# Designing a minibinder for a CdiI immunity protein

The target is a bacterial CdiI immunity protein domain-containing protein.

Target sequence: MTIPDHLRRHSTRQAIDALAARFDLPNHPGMQDWEWEVADPSRLDEFIAAYEAGGLSEDERFTLMETIIQSFEDGDQAPERDPRWAHVLGLLDRNVGLHGPSIWYWSAPENDARRETFRVSLTIRDVLAKHRAWLQR

Starting binder: GLREAFRDAIERIAEAEDLDAVIRKARRNLRRAKKLLRGGTEEEYRQFYAAIEELMELLPDLPKYQAYVLILDAYRRYLEREAAQ

Structure prediction before any mutation:
Amino acid sequence: MTIPDHLRRHSTRQAIDALAARFDLPNHPGMQDWEWEVADPSRLDEFIAAYEAGGLSEDERFTLMETIIQSFEDGDQAPERDPRWAHVLGLLDRNVGLHGPSIWYWSAPENDARRETFRVSLTIRDVLAKHRAWLQR
Amino acid sequence: GLREAFRDAIERIAEAEDLDAVIRKARRNLRRAKKLLRGGTEEEYRQFYAAIEELMELLPDLPKYQAYVLILDAYRRYLEREAAQ
């Protein structure tokens, strides 16, 4: 199952530069997957607070959410054991228009759940299922 | 050097009988390995992503994230071996 065209979205250079400056994060030319490479489970509170504080553009919110999700994926414990993960799932659920691309990607809908693609997939798939008709339009 | 280390790692990964177990072991060091990559040179970044592409060509069913995790662990192992001399 291929990603629908309306769900194709990438982080923009402007959003990456703004977030790197805000969080004092590396921003090297070789970083092909910046939002994933700078993910850091120890900074989750900071990332989530900045997302919720407002003042970020849509591109910045999209990019920061990718970093947040990757930070949970990189963590030591299963995401569902962290109460902050349920909160983030709520943000995804309420903002499908912006985060539909992330919901599709991290659900890994082309893979069997038994093949270990992403730990976050288990719970993001519930968000995908709730919004499937809209996401597949 | 690093190219040889990546080549050796790719061969080991391609021959693994239980790739999921290899991936799980690699994930235990993921945060440390990411911090090491952040300090990498531009040439090391190029070699890193080239190794990911080579691994995915050998194992076409392997998602990029899993290839990333495996090659990143190889990078960490290389740097730690070089530091120990």

All structures here are predicted, and every outcome comes from comparing computed interfaces, not from measurement.

## 1. Leu62 to Phe, Tyr65 to Phe

Binder Leu62, in a loop, has no lasting target contact, while Tyr65 in helix 4 rests against target Glu73 and Phe118. What if both become Phe?

Predicted binding is about the same, so the starting design remains the current lead. Phe62 finds no partner, and Phe65 keeps both contacts and adds target Gln70, suggesting that the hydroxyl is dispensable.

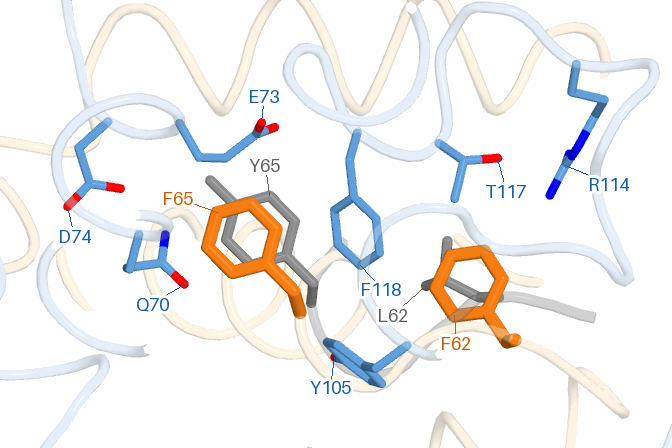
Tyr65 to Phe and Leu62 to Phe, with old side chains gray, new ones orange, and target residues including Gln70, Glu73 and Phe118 blue. Here and below, any dashes link polar atoms that lie close in one sampled model; only those that persist from model to model count as bonds in the text.

## 2. Arg31 to Tyr, Tyr49 to Ile

Arg31 in binder helix 2 touches target Pro41 and forms a salt bridge with Asp76. Tyr49 in helix 3 meets target Gln32 and hydrogen-bonds to Asp33 and Glu37. How do Tyr and Ile compare?

The variant comes out far behind in the prediction, with no reliable placement on the target. Ile cannot make tyrosine's side-chain hydrogen bonds, though either mutation could be responsible.

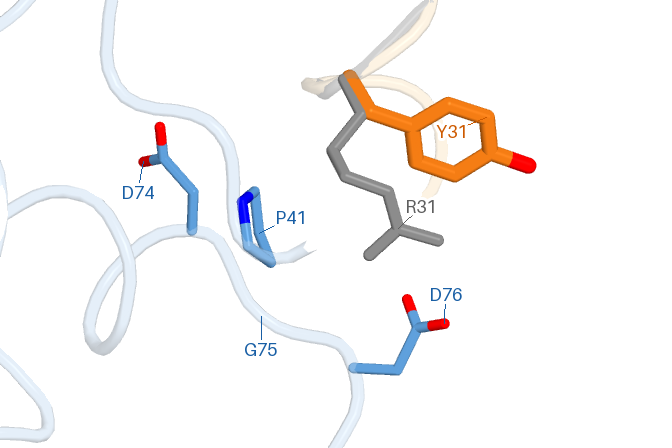
Arg31 to Tyr, overlaid on the earlier pose near target Pro41 and Asp76.

## 3. Pro63 to Tyr, Tyr65 to Leu

The binder's loop residue Pro63 grazes target Asn111, and its Tyr65 lies against target Glu73 and Phe118. What happens when both change?

The modelled interface deteriorates sharply, leaving the pose uncertain. The loop may need proline's stiffness, or position 65 an aromatic ring.

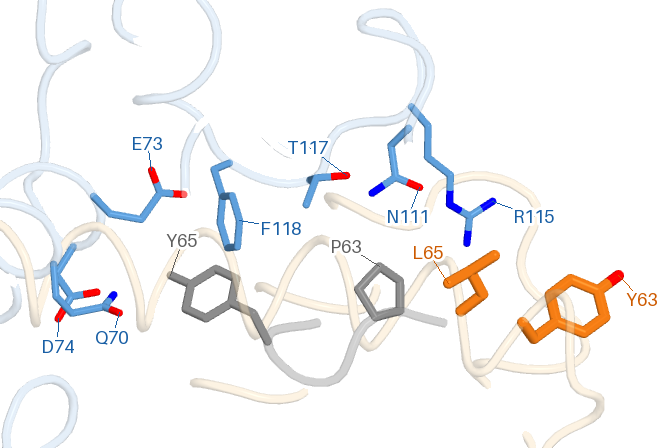
Tyr65 to Leu and Pro63 to Tyr, overlaid on the earlier pose with target Glu73, Asn111 and Phe118.

## 4. Leu30 to Pro, Tyr49 to Arg

Leu30 in binder helix 2 leans on target Asp74, while Tyr49 bonds to target Asp33 and Glu37. Do Pro and Arg suit these acidic neighbours?

Predicted binding is weaker, and no dependable pose emerges. Proline may disturb the helix, or arginine's charge may be a poor substitute for a ring.

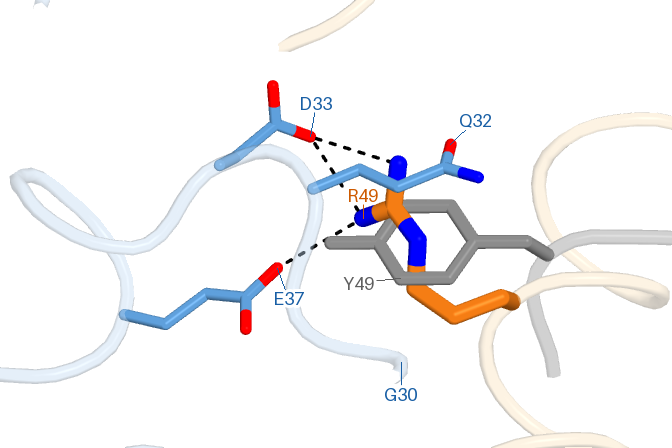
Tyr49 to Arg beside target Gln32, Asp33 and Glu37.

## 5. Arg31 to Pro

What does proline do in place of binder Arg31, the partner of target Pro41 and Asp76?

The predicted effect is roughly neutral, and the mutation is not kept. Pro31 makes no persistent contact, so the salt bridge appears inessential in this design.

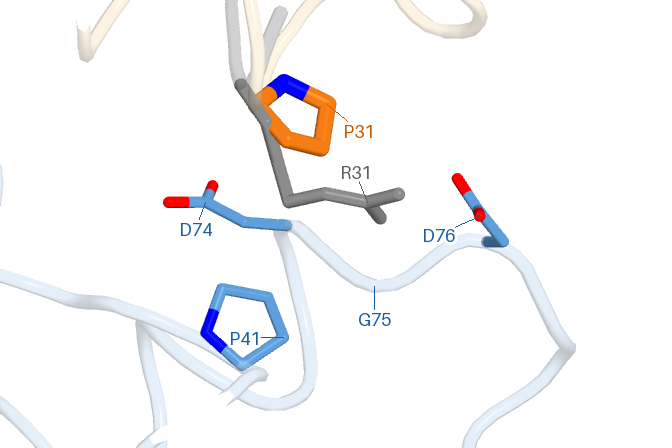
Arg31 to Pro near target Pro41 and Asp76.

## 6. Tyr45 to Lys

Tyr45 in binder helix 3 sits against target Gly30 and Met31. How does a flexible, charged lysine fare?

The modelled interface improves, making this variant the current lead. Lys45 meets target His28 as the binder shifts. Binder Glu42 gains a hydrogen bond to that histidine, and binder Lys34 one to the backbone of target Ala39. Binder Arg38 loses its backbone bonds and approaches the like-charged target Arg43. Removing the ring may allow a better overall fit.

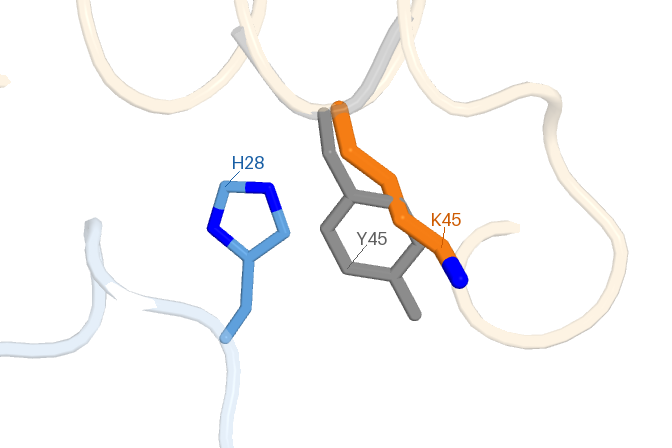
Tyr45 to Lys near target His28, with the old binder overlaid on the new pose.

## 7. Arg31 to Ile, Gly40 to Ala

Binder Arg31 still pairs with target Asp76, while the binder's loop residue Gly40 has no regular partner. What follows from Ile and Ala here?

The pair is expected to reduce affinity. Ile31 only brushes target Asp74 and Asp76, Ala40 stays unengaged, and a shift in pose costs binder Lys34 its bond to target Ala39. Losing glycine's flexibility may contribute, but neither mutation is isolated.

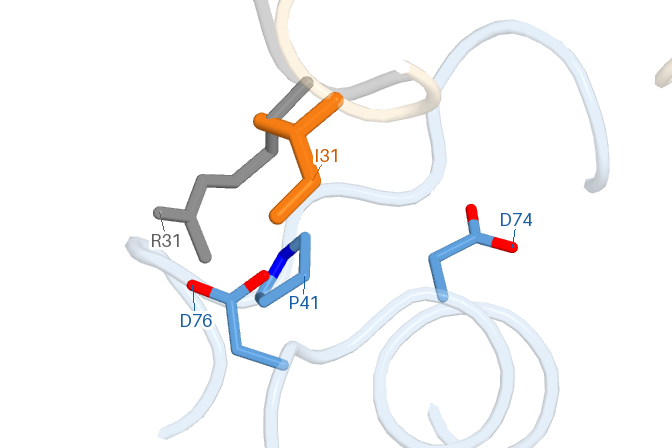
Arg31 to Ile with target Pro41, Asp74 and Asp76.

## 8. Lys45 to Gln, Lys64 to Tyr

Binder Lys45 touches target His28. Lys64 in binder helix 4 contacts target Gln32 and Asp33, hydrogen-bonding to the former. What if both lysines give way to neutral residues?

Predicted binding is much stronger, and this variant becomes the current lead. Tyr64 lies against target Gln32, Asp33 and Glu37, hydrogen-bonding to Glu37 and the backbone of Gly30 and Gln32. Gln45 hardly reaches target His28, and binder Glu42 and Tyr49 lose hydrogen bonds. The new ring and hydroxyl plausibly drive the gain, though Gln45 may share the credit.

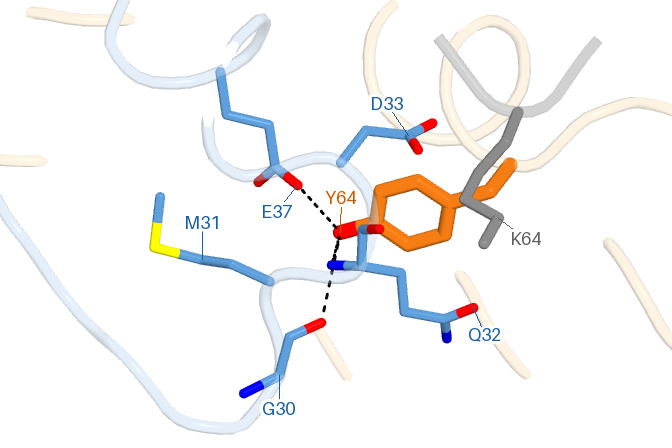
Lys64 to Tyr among target Gly30, Gln32, Asp33 and Glu37.

## 9. Arg38 to Pro, Tyr49 to Ile

Arg38 in binder helix 2 touches target Pro26 and sits near Arg43. Binder Tyr49 now covers target His28, Gly30 and Met31. Can Pro and Ile take their places?

The predicted effect is strongly negative, with no trustworthy pose. Proline may distort the helix, but every variant replacing Tyr49 has fallen behind, hinting that this tyrosine matters.

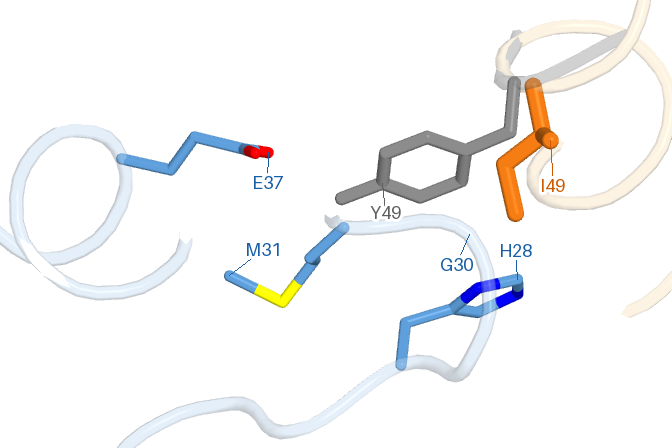
Tyr49 to Ile, overlaid on the earlier pose near target His28, Gly30 and Met31.

## 10. Leu30 to Val, Arg31 to Ile

Binder Leu30 now only skims target Asp74, while its neighbour Arg31 engages target Pro41 and Asp76. What do Val and Ile make of this patch?

They come out ahead in the prediction, and both enter the current lead. Each rests against target Asp74, and Ile31 also against Pro41. Close packing may outweigh the salt bridge, although Ile31 also appears in the unfavorable variant 7, so any benefit probably depends on context.

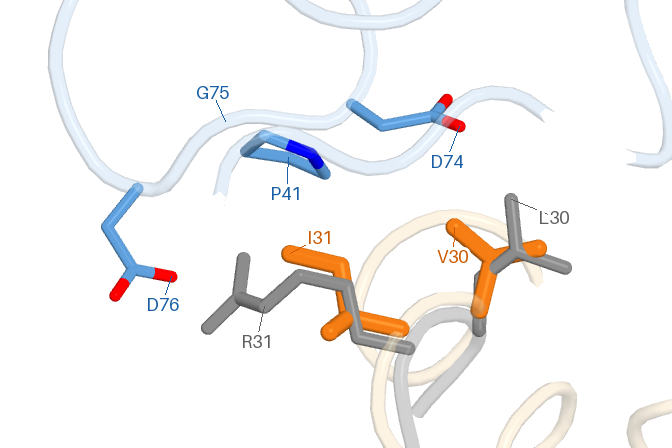
Arg31 to Ile and Leu30 to Val beside target Pro41 and Asp74.

## 11. Gln45 to Tyr

Binder Gln45 makes only glancing contact with target His28. What happens if the original tyrosine returns?

Predicted binding is much weaker. Tyr45 regains target Gly30 and Met31, but the pose moves and binder Lys34 loses its bonds to the backbone of target Glu37 and Ala39. As variant 6 suggests, a ring here seems to impose a less favorable fit.

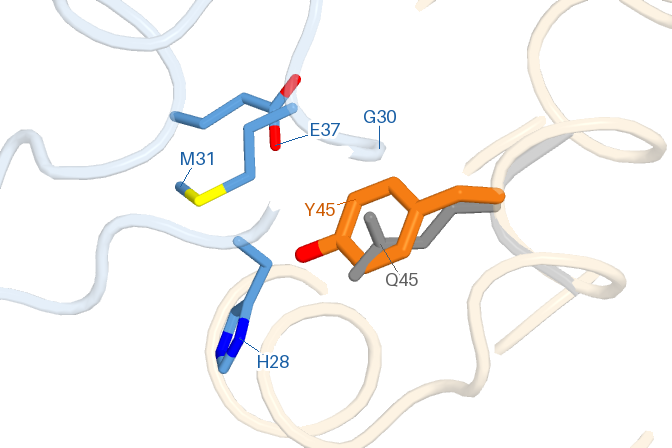
Gln45 to Tyr near target His28, Gly30 and Met31, with the old binder overlaid on the new pose.

## 12. Leu19 to Phe, Tyr64 to Gln

Leu19 in binder helix 2 grazes target Arg114, while Tyr64 engages target Gly30 through Asp33 and Glu37. How do Phe and Gln perform?

The modelled interface deteriorates greatly. Phe19 has no stable contact, and Gln64 only touches target Gln32. Losing tyrosine's packing and hydrogen bonds is the likelier cause.

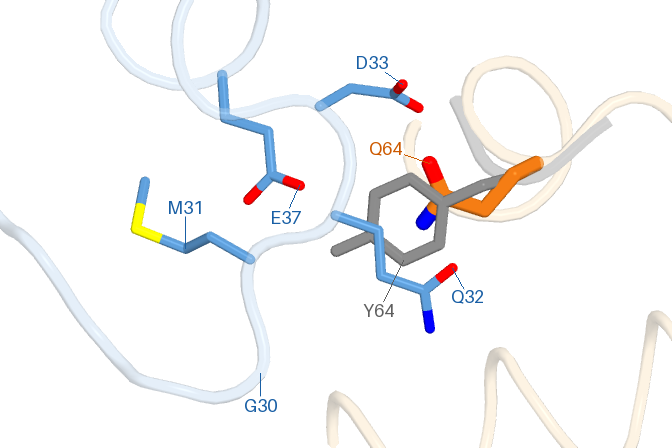
Tyr64 to Gln with target Gly30, Gln32 and Glu37.

## 13. Asp20 to Pro, Tyr68 to Gln

Asp20 in binder helix 2 contacts target Arg114, and Tyr68 in helix 4 contacts target Glu37. What comes of swapping both?

The variant is expected to reduce affinity substantially, and its placement is unresolved. Helix strain from proline or loss of the ring could explain this.

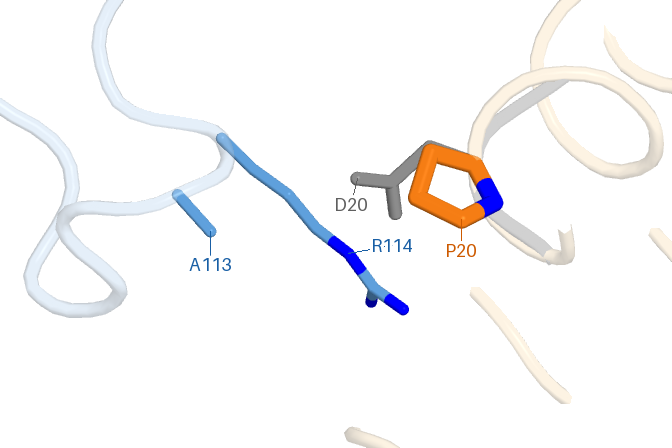
Asp20 to Pro, overlaid on the earlier pose near target Ala113 and Arg114.

## 14. Pro63 to Leu, Gln66 to Ser

Binder Pro63 now lacks a consistent partner, and Gln66 in helix 4 scarcely reaches target Arg114. Does changing them matter?

The variant falls far behind in the prediction, without a credible pose. The contacts do not explain this. As in variant 3, Pro63 may be needed to shape the loop before helix 4.

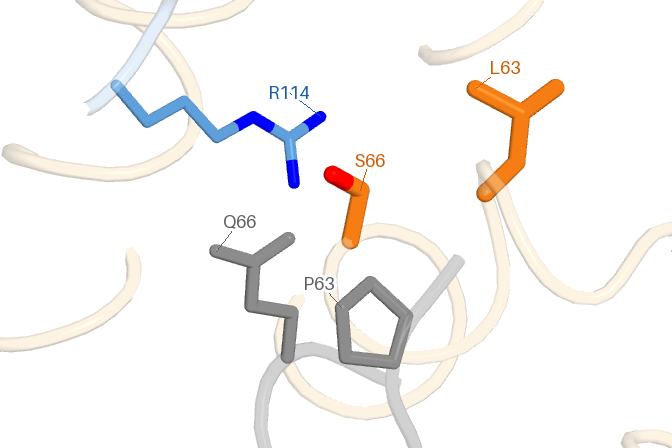
Gln66 to Ser and Pro63 to Leu, overlaid on the earlier pose with target Arg114.

## 15. Tyr68 to Arg

Binder Tyr68 lies against the negatively charged target Glu37. What does a positive side chain do here?

The predicted effect is severely negative, and the binder cannot be placed with confidence. This single mutation suggests that tyrosine's shape matters more here than complementary charge.

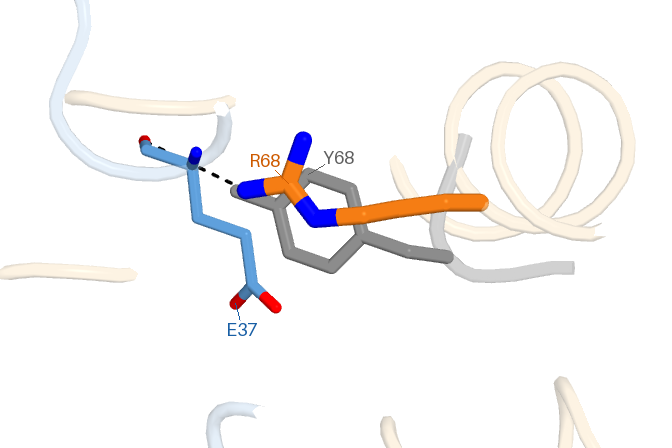
Tyr68 to Arg beside target Glu37.

## 16. Arg38 to Gln, Leu62 to Ala

Binder Arg38 rests on target Pro26, and binder Leu62 remains unengaged. What do the smaller Gln and Ala change?

Predicted binding holds about level, so the current lead stays. Gln38 still touches target Pro26 and Ala62 finds no partner, while binder Asp20 loses its contact and Tyr64 a backbone bond. Neither original side chain seems essential.

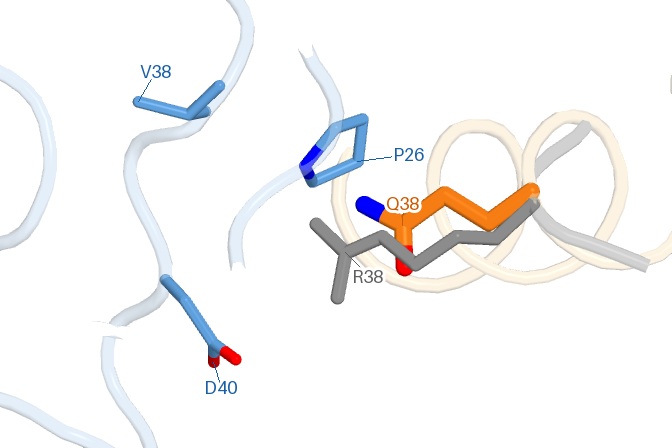
Arg38 to Gln near target Pro26, Val38 and Asp40.

## What the predictions favor

The best design is variant 10, which is far ahead of the start in the prediction and carries Leu30 to Val, Arg31 to Ile, Tyr45 to Gln and Lys64 to Tyr.

Final binder: GLREAFRDAIERIAEAEDLDAVIRKARRNVIRAKKLLRGGTEEEQRQFYAAIEELMELLPDLPYYQAYVLILDAYRRYLEREAAQ

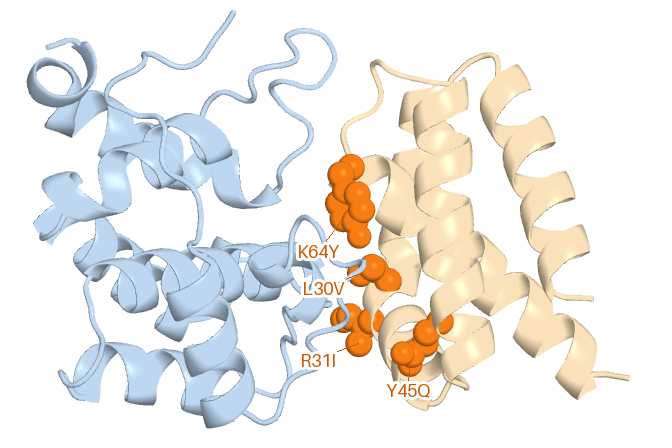
The final complex, with the target pale blue, the binder pale orange and side chains that differ from the start as orange spheres.

The predictions favor aromatic side chains against the target's stretch from His28 to Glu37. Binder Tyr49, Tyr64, Tyr65 and Tyr68 all reach target Glu37, with Tyr49 and Tyr64 hydrogen-bonding to it, while position 65 accepts Phe in the starting design. On binder helix 2, they favor branched hydrophobic residues at 30 and 31 together, against target Asp74 and Pro41. Binder Lys34, never itself mutated, supplies backbone hydrogen bonds and a salt bridge to target Asp74.

Binder position 45 does better with flexible, polar Gln or Lys, and positions 38 and 62 tolerate some change. The predictions argue against Tyr at 45 and against removing the ring at 68. On the less direct evidence of paired mutations, they also discourage replacing Pro63 or putting nonaromatic residues at 49, 64 or 65.